# Designing a minibinder against a PaaI family thioesterase

The target is a bacterial PaaI family thioesterase.

Target sequence: MDTSPAPPLLNPFADLIGLRFSECVQGESVCHLALTPALLNPYGVAHGAVLYALADTGMGKALVSLLDAGQRCATIEIKISYFRPMTAGEVRCEAKVVHKGGRVAFLEATLYQGQEAAGQATGTFAIFAARPGR

Starting binder sequence: GTITVEAESLDELREKLKEVVEILIERGAKLSAKKVKKLIEKGEDAAQVAASILKYKAEKVGIELRVYLQ

In silico complex, binder last:
Amino acid sequence: MDTSPAPPLLNPFADLIGLRFSECVQGESVCHLALTPALLNPYGVAHGAVLYALADTGMGKALVSLLDAGQRCATIEIKISYFRPMTAGEVRCEAKVVHKGGRVAFLEATLYQGQEAAGQATGTFAIFAARPGR
Amino acid sequence: GTITVEAESLDELREKLKEVVEILIERGAKLSAKKVKKLIEKGEDAAQVAASILKYKAEKVGIELRVYLQ
Repeated sequence: MDTSPAPPLLNPFADLIGLRFSECVQGESVCHLALTPALLNPYGVAHGAVLYALADTGMGKALVSLLDAGQRCATIEIKISYFRPMTAGEVRCEAKVVHKGGRVAFLEATLYQGQEAAGQATGTFAIFAARPGR
Repeated sequence: GTITVEAESLDELREKLKEVVEILIERGAKLSAKKVKKLIEKGEDAAQVAASILKYKAEKVGIELRVYLQ
């Protein structure tokens, strides 16, 4: 794995795959990614891992929008289903917190191209105290 | 154009991102300063999301935003 020289990018993985948020507020988020040739599998369709990254990141940050500065979250599990292949263009992920307890939250996300749903995910996330100094 | 933010700490990053909010609004970006600044003030994860939103909004007004944290 080639690491960037100094100074490091704030979020190098998001920059690598082109993942960006347009909204993140009150337990909801919208993130986007443009499919480039590097993000396709050998058959020319969006790699499932890239679409997973959209859903995982989208859900996690939707939850972050409800957390206090002293809290963080981490994925426990995600189930994702892909409805149709995507070969080019923008993928949009809309995520929301469905239920938030004190230590565990349940989220859902839908992947879109335009107005067509192309996949759906549900996820369970742990909520915990941030380490001192963060 | 390009805006580059380089920060050596989370506190410096937060202050510079707040400045970017104002710059982008003056350039016509459609964003809620209140909502984005609220994210900036949360933990590091939320500040990263705020930077991502600013990158997205900057692109819509023809600006590339690059953000680095030591």

All structures here are computed rather than measured, as is every verdict on whether a change strengthens, weakens or maintains binding.

## Helix 3 and its surroundings

Candidate 1 changes the binder's glutamate 26 to lysine and glycine 43 to asparagine, and is predicted to bind more tightly than the starting design. Position 26, in helix 1, has no lasting target contact with either side chain. In the loop before helix 3, Gly43 only grazes target Ala69, whereas Asn43 hydrogen-bonds to the backbone of target Val64 and Leu67. Binder Lys42 also gains contact with target Leu66. The asparagine amide is the likelier source of the gain, though it is not tested alone. Both substitutions carry forward in the running best.

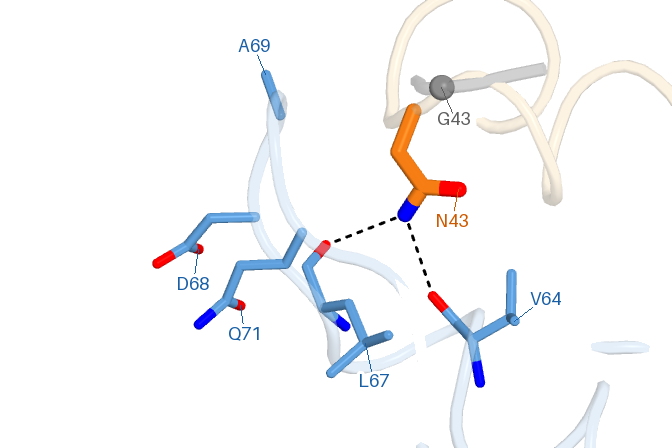
Glycine 43 to asparagine near target Val64, Leu67 and Ala69, with the old residue gray, the new one orange and the target's residues blue. Here and below, any dashes link polar atoms that lie close in one sampled model; only those that persist from model to model count as bonds in the text.

Candidate 2 takes isoleucine 53 to alanine and lysine 57 to arginine, both in helix 3. The pair is expected to hurt greatly and is dropped. Arg57 gains a hydrogen bond to the backbone of target Ser22 and a salt bridge with Glu23, but Ala53 scarcely reaches target Phe21, against which the isoleucine rests. The lost hydrophobic contact may outweigh the polar gains.

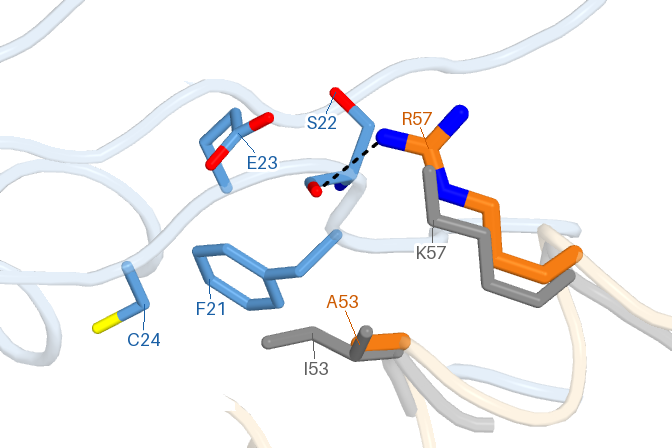
Isoleucine 53 to alanine and lysine 57 to arginine, beside target Phe21, Ser22 and Glu23.

In candidate 3, aspartate 45 to asparagine and tyrosine 56 to leucine, again in helix 3, are strongly disfavored by the calculation. Asn45 still lies against target Val64 but carries no charge. Tyr56 spans target Arg20, Phe21, Ser22 and His32, while the smaller leucine keeps only Arg20 and Ser22. Either substitution could be responsible, and neither is kept.

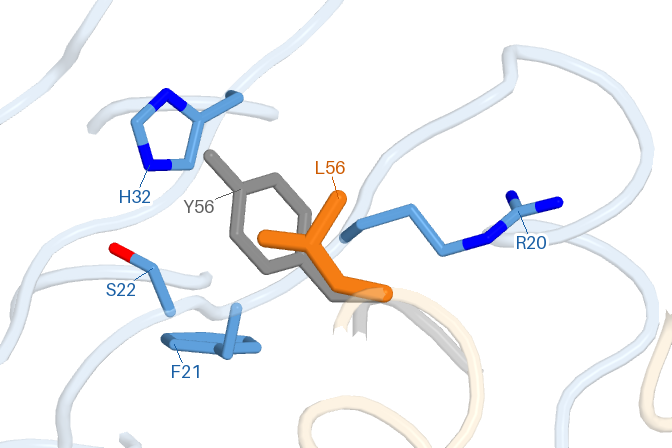
Tyrosine 56 to leucine, with target Arg20, Phe21, Ser22 and His32.

Candidate 4, glutamate 6 to leucine in strand 1, is predicted to leave binding essentially unchanged. Both side chains lean on target Pro7, so this contact seems indifferent to charge. The running best retains Glu6.

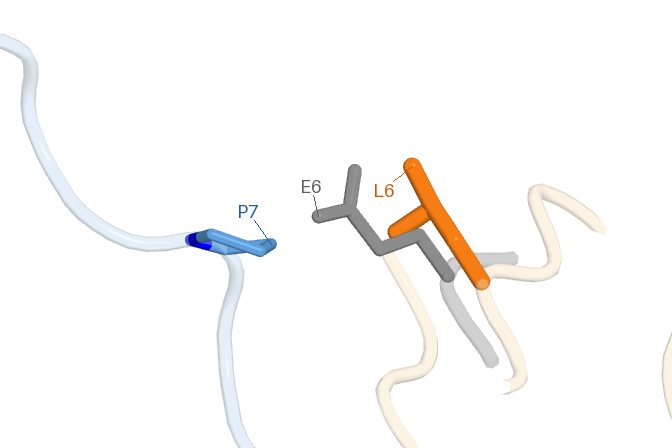
Glutamate 6 to leucine, next to target Pro7.

Candidate 5 changes asparagine 43 to glycine and lysine 60 to glutamate. It is predicted to bind far more weakly and is set aside. Position 60, in helix 3, holds no stable target contact before or after. Gly43 gives up the hydrogen bonds to the backbone of target Val64 and Leu67, while binder Lys42 and Lys55 lose touch with target Leu66 and Arg20, respectively. This fits a role for Asn43, although the charge reversal at 60 may contribute.

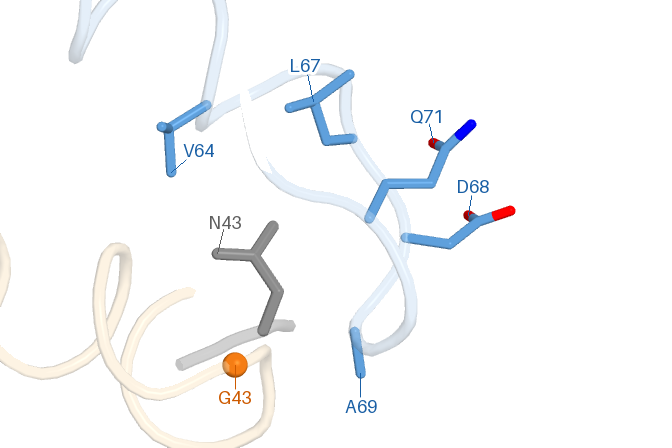
Asparagine 43 to glycine, near target Val64, Leu67 and Ala69.

Candidate 6 carries tyrosine 56 to leucine alone, which is predicted to diminish binding, so the tyrosine stays. Leucine now contacts only target Ser22, and binder Lys55 again parts from target Arg20. A broad aromatic ring apparently covers this stretch of target strand better than a short branched chain. The predicted loss is smaller than in candidate 3, suggesting that replacing Asp45 carries its own cost.

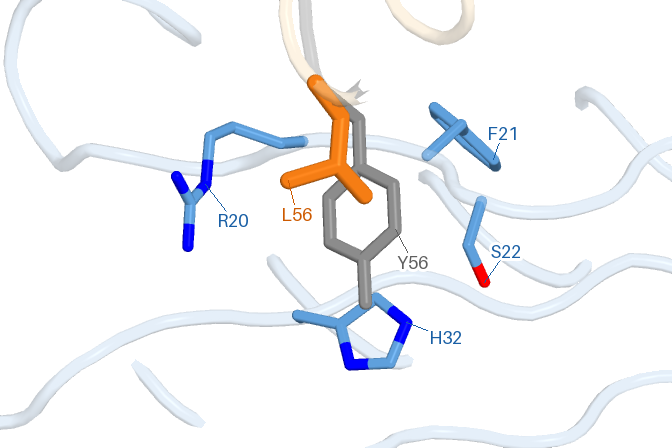
Tyrosine 56 to leucine, facing target Arg20, Phe21, Ser22 and His32.

## Strand 2 and the junction of helices 2 and 3

Candidate 7 makes two substitutions in strand 2, valine 67 to alanine and leucine 69 to tyrosine. The calculation finds no real difference, and the running best stands. Position 67 keeps its backbone hydrogen bond with target Leu10, position 69 keeps its own with Pro8, and both still touch Leu10. Main-chain pairing does not directly involve side chains, which may explain the tolerance.

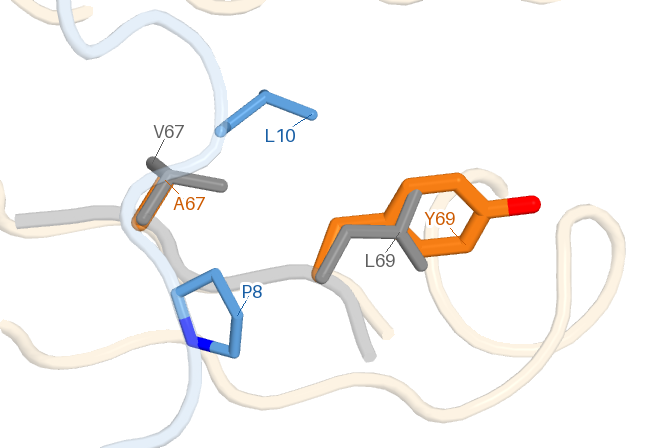
Valine 67 to alanine and leucine 69 to tyrosine, alongside target Pro8 and Leu10.

For candidate 8, glutamate 44 to aspartate and alanine 46 to tyrosine at the start of helix 3 are expected to hurt severely. Neither is adopted. Asp44 loses a marginal contact with target Arg134. Where Ala46 just brushes target Val64, Tyr46 presses against Val64 and Ser65 and hydrogen-bonds to the Val64 backbone. Binder Asp45 gains a salt bridge with target Lys61, but Asn43 loses its bond to Val64, and Lys42 leaves target Ser65 and Leu66. The ring may be displacing its neighbours from useful positions.

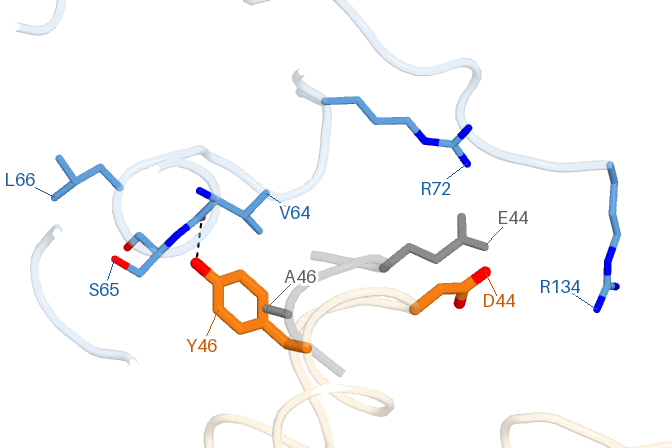
Glutamate 44 to aspartate and alanine 46 to tyrosine, with target Val64, Ser65 and Arg134.

Candidate 9 introduces lysine 42 to tyrosine, at the end of helix 2, and glutamate 44 to tryptophan. The calculation disfavors it, leaving the running best as it is. Tyr42 still hydrogen-bonds to the backbone of target Leu67 and Ala69, but rests on Asp68 and Ala69 instead of Ser65 and Leu66. Trp44 reaches target Leu10, and binder Asp45 pairs with target Lys61. Meanwhile, binder Asn43 loses its backbone partners, a cost that these new contacts probably fail to repay.

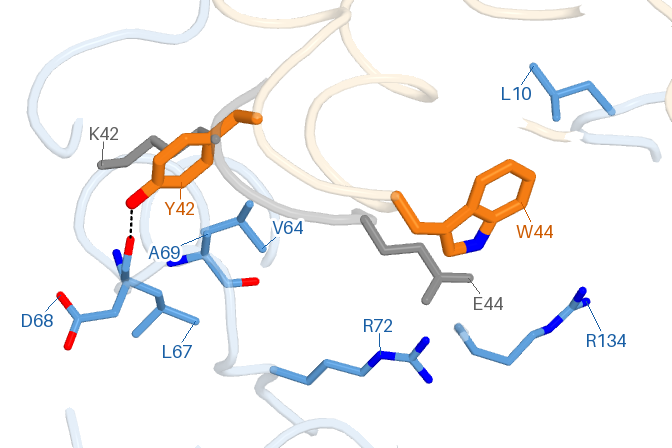
Lysine 42 to tyrosine and glutamate 44 to tryptophan, among target Leu10, Leu67, Asp68, Ala69 and Arg134.

## The middle of helix 3 and the region around position 43

Candidate 10, glutamine 48 to glutamate in helix 3, is predicted to boost binding. The glutamine simply lies against target Leu10. Glutamate has nearly the same shape and preserves that contact, while its carboxylate adds a hydrogen bond to target Asn11 and a salt bridge with Lys61. The gain plausibly comes from placing a charge beside a complementary one without disturbing the fit. Glu48 joins the running best.

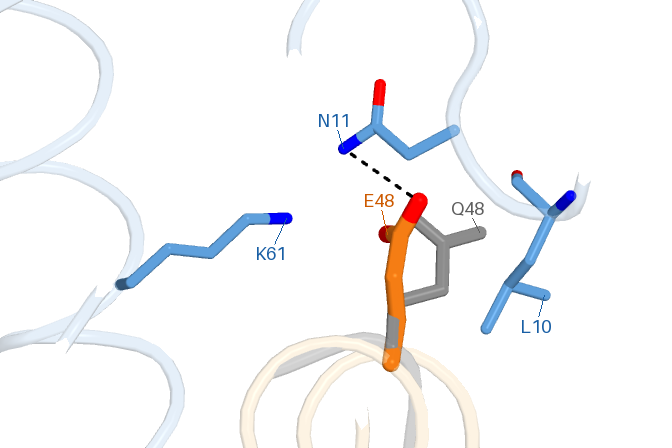
Glutamine 48 to glutamate, with target Leu10, Asn11 and Lys61.

Candidate 11 shortens the next residue, valine 49 to alanine, and is expected to bind about as well as the running best. Alanine loses target Phe21 but keeps Cys24 and Lys61, so the extra reach of valine seems dispensable. With no predicted gain, Val49 remains.

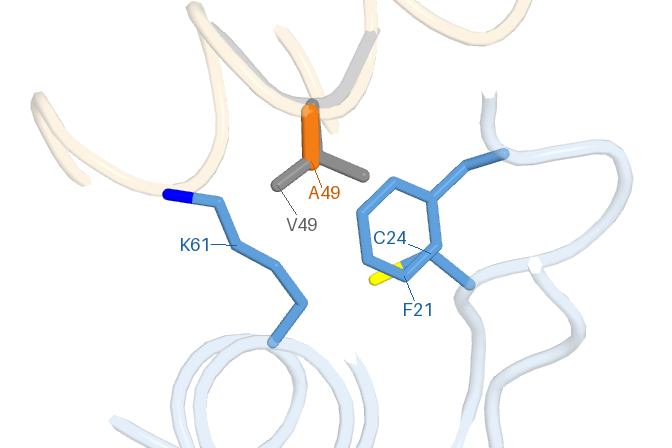
Valine 49 to alanine, against target Phe21, Cys24 and Lys61.

Candidate 12 combines leucine 39 to isoleucine with lysine 42 to glycine, both in helix 2. Predicted binding is much weaker, and the pair is discarded. Position 39 only skims the target around Cys24 with either residue. Gly42 forfeits all of the lysine's contacts, with target Ser65, Leu66, Leu67 and Ala69. Binder Asn43 moves against target Ala69 and loses its bond to Leu67, Asp45 trades target Arg72 for Lys61, and Ile53 leaves target Glu23. Removing the long side chain and adding a flexible glycine may loosen this whole junction.

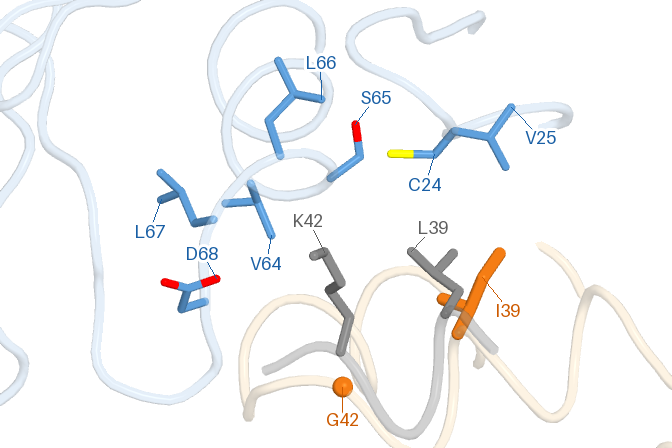
Leucine 39 to isoleucine and lysine 42 to glycine, near target Cys24, Ser65, Leu66 and Leu67.

In candidate 13, asparagine 43 to phenylalanine is expected to hurt and is not retained. The ring settles against target Val64, Asp68 and Ala69 but cannot replace the amide's hydrogen bonds. Binder Lys42 also loses target Leu66 and Ala69, and Asp45 loses its salt bridge with target Arg72. This single substitution suggests that the exposed target backbone is better served by a polar partner than by hydrophobic bulk.

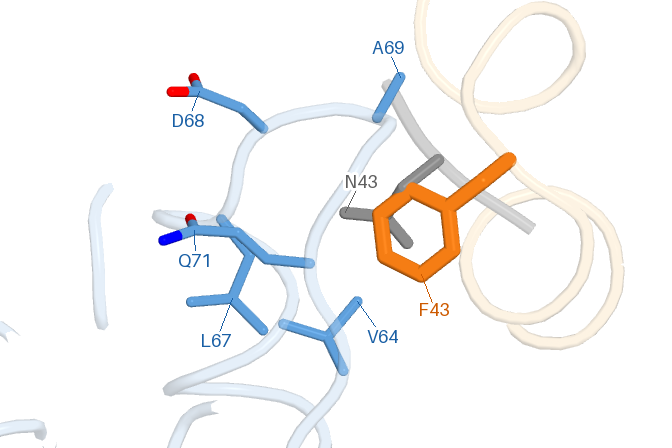
Asparagine 43 to phenylalanine, beside target Val64, Leu67, Asp68 and Ala69.

Candidate 14 has asparagine 43 to histidine and isoleucine 53 to serine. It is heavily disfavored by the calculation and goes no further. The binder cannot be placed reliably on the target, so no new contacts can be interpreted. The substitutions remove both the amide that meets the target backbone and the hydrophobic side chain on target Phe21, and their effects cannot be separated.

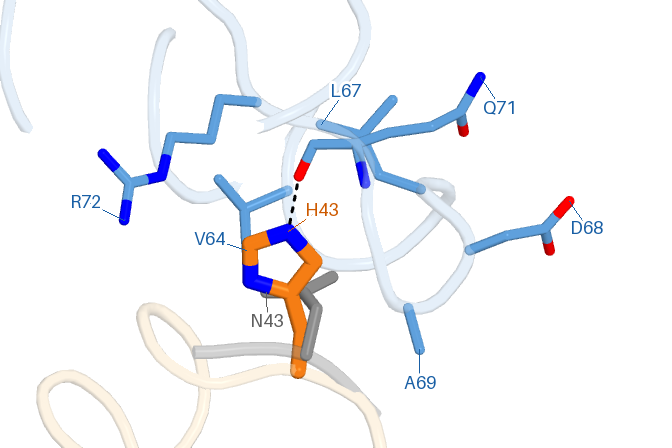
Asparagine 43 to histidine, shown with target Val64, Leu67, Asp68 and Ala69.

## Around the target's Arg20–Cys24 strand and Pro7–Leu10 loop

Candidate 15 changes lysine 55 to methionine and lysine 57 to tyrosine in helix 3, and is predicted to bind more tightly. Lys55 forms a salt bridge with target Asp15 but also sits close to the like charge of Arg20. Methionine gives up the bridge and keeps the Arg20 contact without the repulsion. Tyr57 rests on target Ser22 and hydrogen-bonds to its backbone, where the lysine hardly reaches. Elsewhere, binder Lys35 gains a salt bridge with target Glu23, and Glu59 loses one with target Arg20. Either substitution may drive the gain, and both enter the running best.

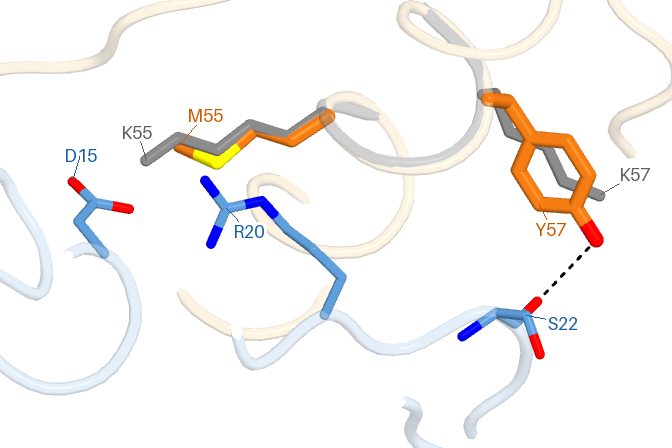
Lysine 55 to methionine and lysine 57 to tyrosine, with target Asp15, Arg20 and Ser22.

Candidate 16 pairs asparagine 43 to glutamine with tyrosine 68 to glutamate in strand 2. It is predicted to diminish binding sharply and is dropped. The binder shifts on the target, leaving Gln43 away from Val64 and Leu67 and only just within reach of target Arg103. Glu68 loses the tyrosine's contacts with target Pro7, Pro8 and Leu9. The salt bridges of binder Lys35 and Asp45 disappear, as does the backbone pairing of Val67 with target Leu10. Altering two separate anchors at once may be what unseats the binder.

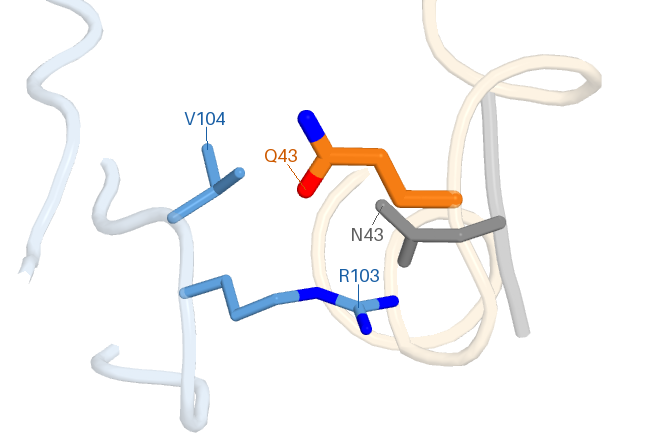
Asparagine 43 to glutamine near target Arg103 and Val104, with the old binder laid onto the new pose.

With isoleucine 53 to arginine, candidate 17 is predicted to bind far more weakly, so Ile53 stays. Arginine still touches target Phe21 and Glu23 and even forms a salt bridge with Glu23, though it loses Ser22. The contacts alone do not explain so large a drop. Taken with the alanine and serine candidates, it suggests that this site needs a substantial nonpolar side chain.

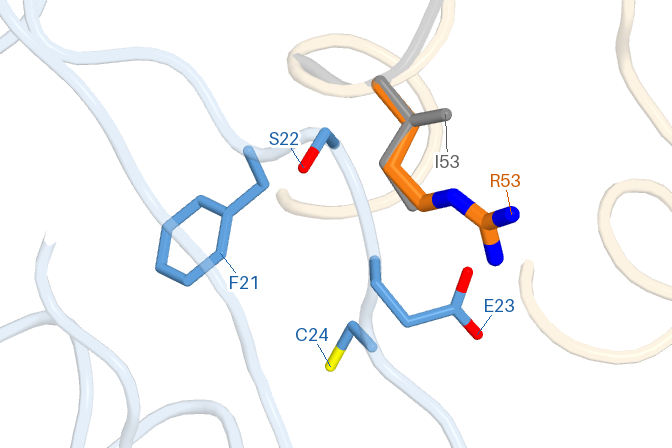
Isoleucine 53 to arginine, facing target Phe21, Ser22 and Glu23.

Candidate 18, glutamate 48 to methionine with tyrosine 68 to tryptophan, is disfavored by the calculation and not carried forward. Met48 retains target Leu10 but loses Asn11 and Lys61, the partners gained in candidate 10. Trp68 covers target Pro7 and Pro8 but misses Leu9. Binder Lys35 picks up target Val25, while Asp45 loses target Arg72 and Val67 loses its backbone bond with target Leu10. Both the missing charge and the larger ring could contribute.

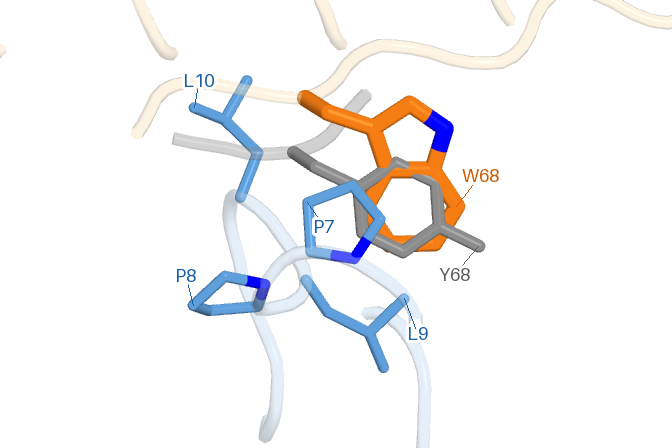
Tyrosine 68 to tryptophan, along target Pro7, Pro8, Leu9 and Leu10.

Candidate 19 makes leucine 39 to isoleucine on its own, and this is expected to hurt. In the running best, Leu39 now rests against target Cys24, which isoleucine only brushes. Branching closer to the backbone probably reduces its reach and suits the helix less well. The substitution may therefore account for part of the predicted loss in candidate 12. Leu39 is kept.

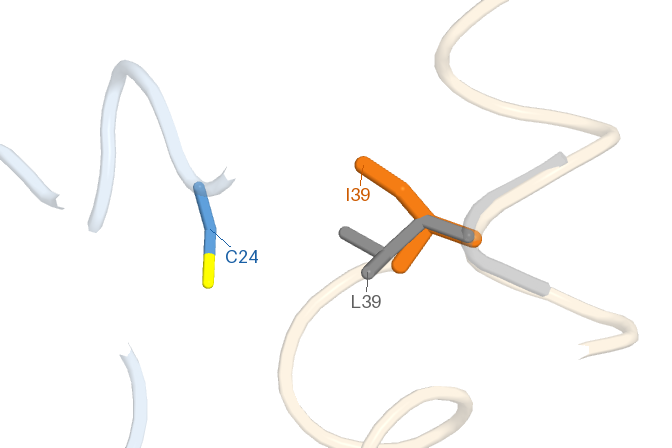
Leucine 39 to isoleucine, next to target Cys24.

## What the target wants from a binder

The best design overall is candidate 15, which differs from the start by Lys26, Asn43, Glu48, Met55 and Tyr57. It is predicted to bind far more tightly than the starting design, with a confidently modelled interface.

Final binder sequence: GTITVEAESLDELREKLKEVVEILIKRGAKLSAKKVKKLIEKNEDAAEVAASILMYYAEKVGIELRVYLQ

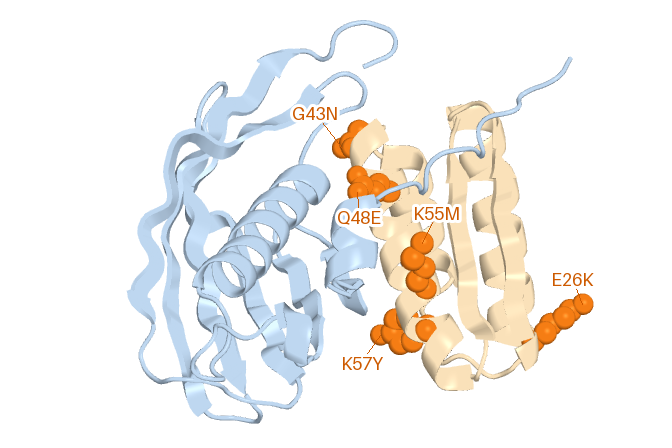
The final complex, with the target pale blue, the binder pale orange and the side chains that differ from the start as orange spheres.

Along the target's Arg20–Cys24 strand, the predictions favor nonpolar and aromatic cover from the binder: Ile53 on Phe21, the broad ring of Tyr56, and Leu39 against Cys24. They also favor neutral Met55 beside target Arg20 and Tyr57 at target Ser22, though only as a tested pair.

Around target Val64–Leu67, they favor a short amide at binder position 43 to hydrogen-bond with the backbone, supported by Lys42. A negative charge is favored at 48, facing target Asn11 and Lys61, and probably at 45, facing target Arg72. At the target's Pro7–Leu10 loop, the favored designs preserve the backbone pairing of strand 2 and keep Tyr68, while binder positions 6, 49, 67 and 69 tolerate the substitutions tried.

The predictions argue against small or charged residues at 53, leucine at 56, isoleucine at 39, and combinations that remove Lys42 or crowd positions 44 and 46 with large rings. An added salt bridge or aromatic contact is not expected to help when it costs the binder these anchors.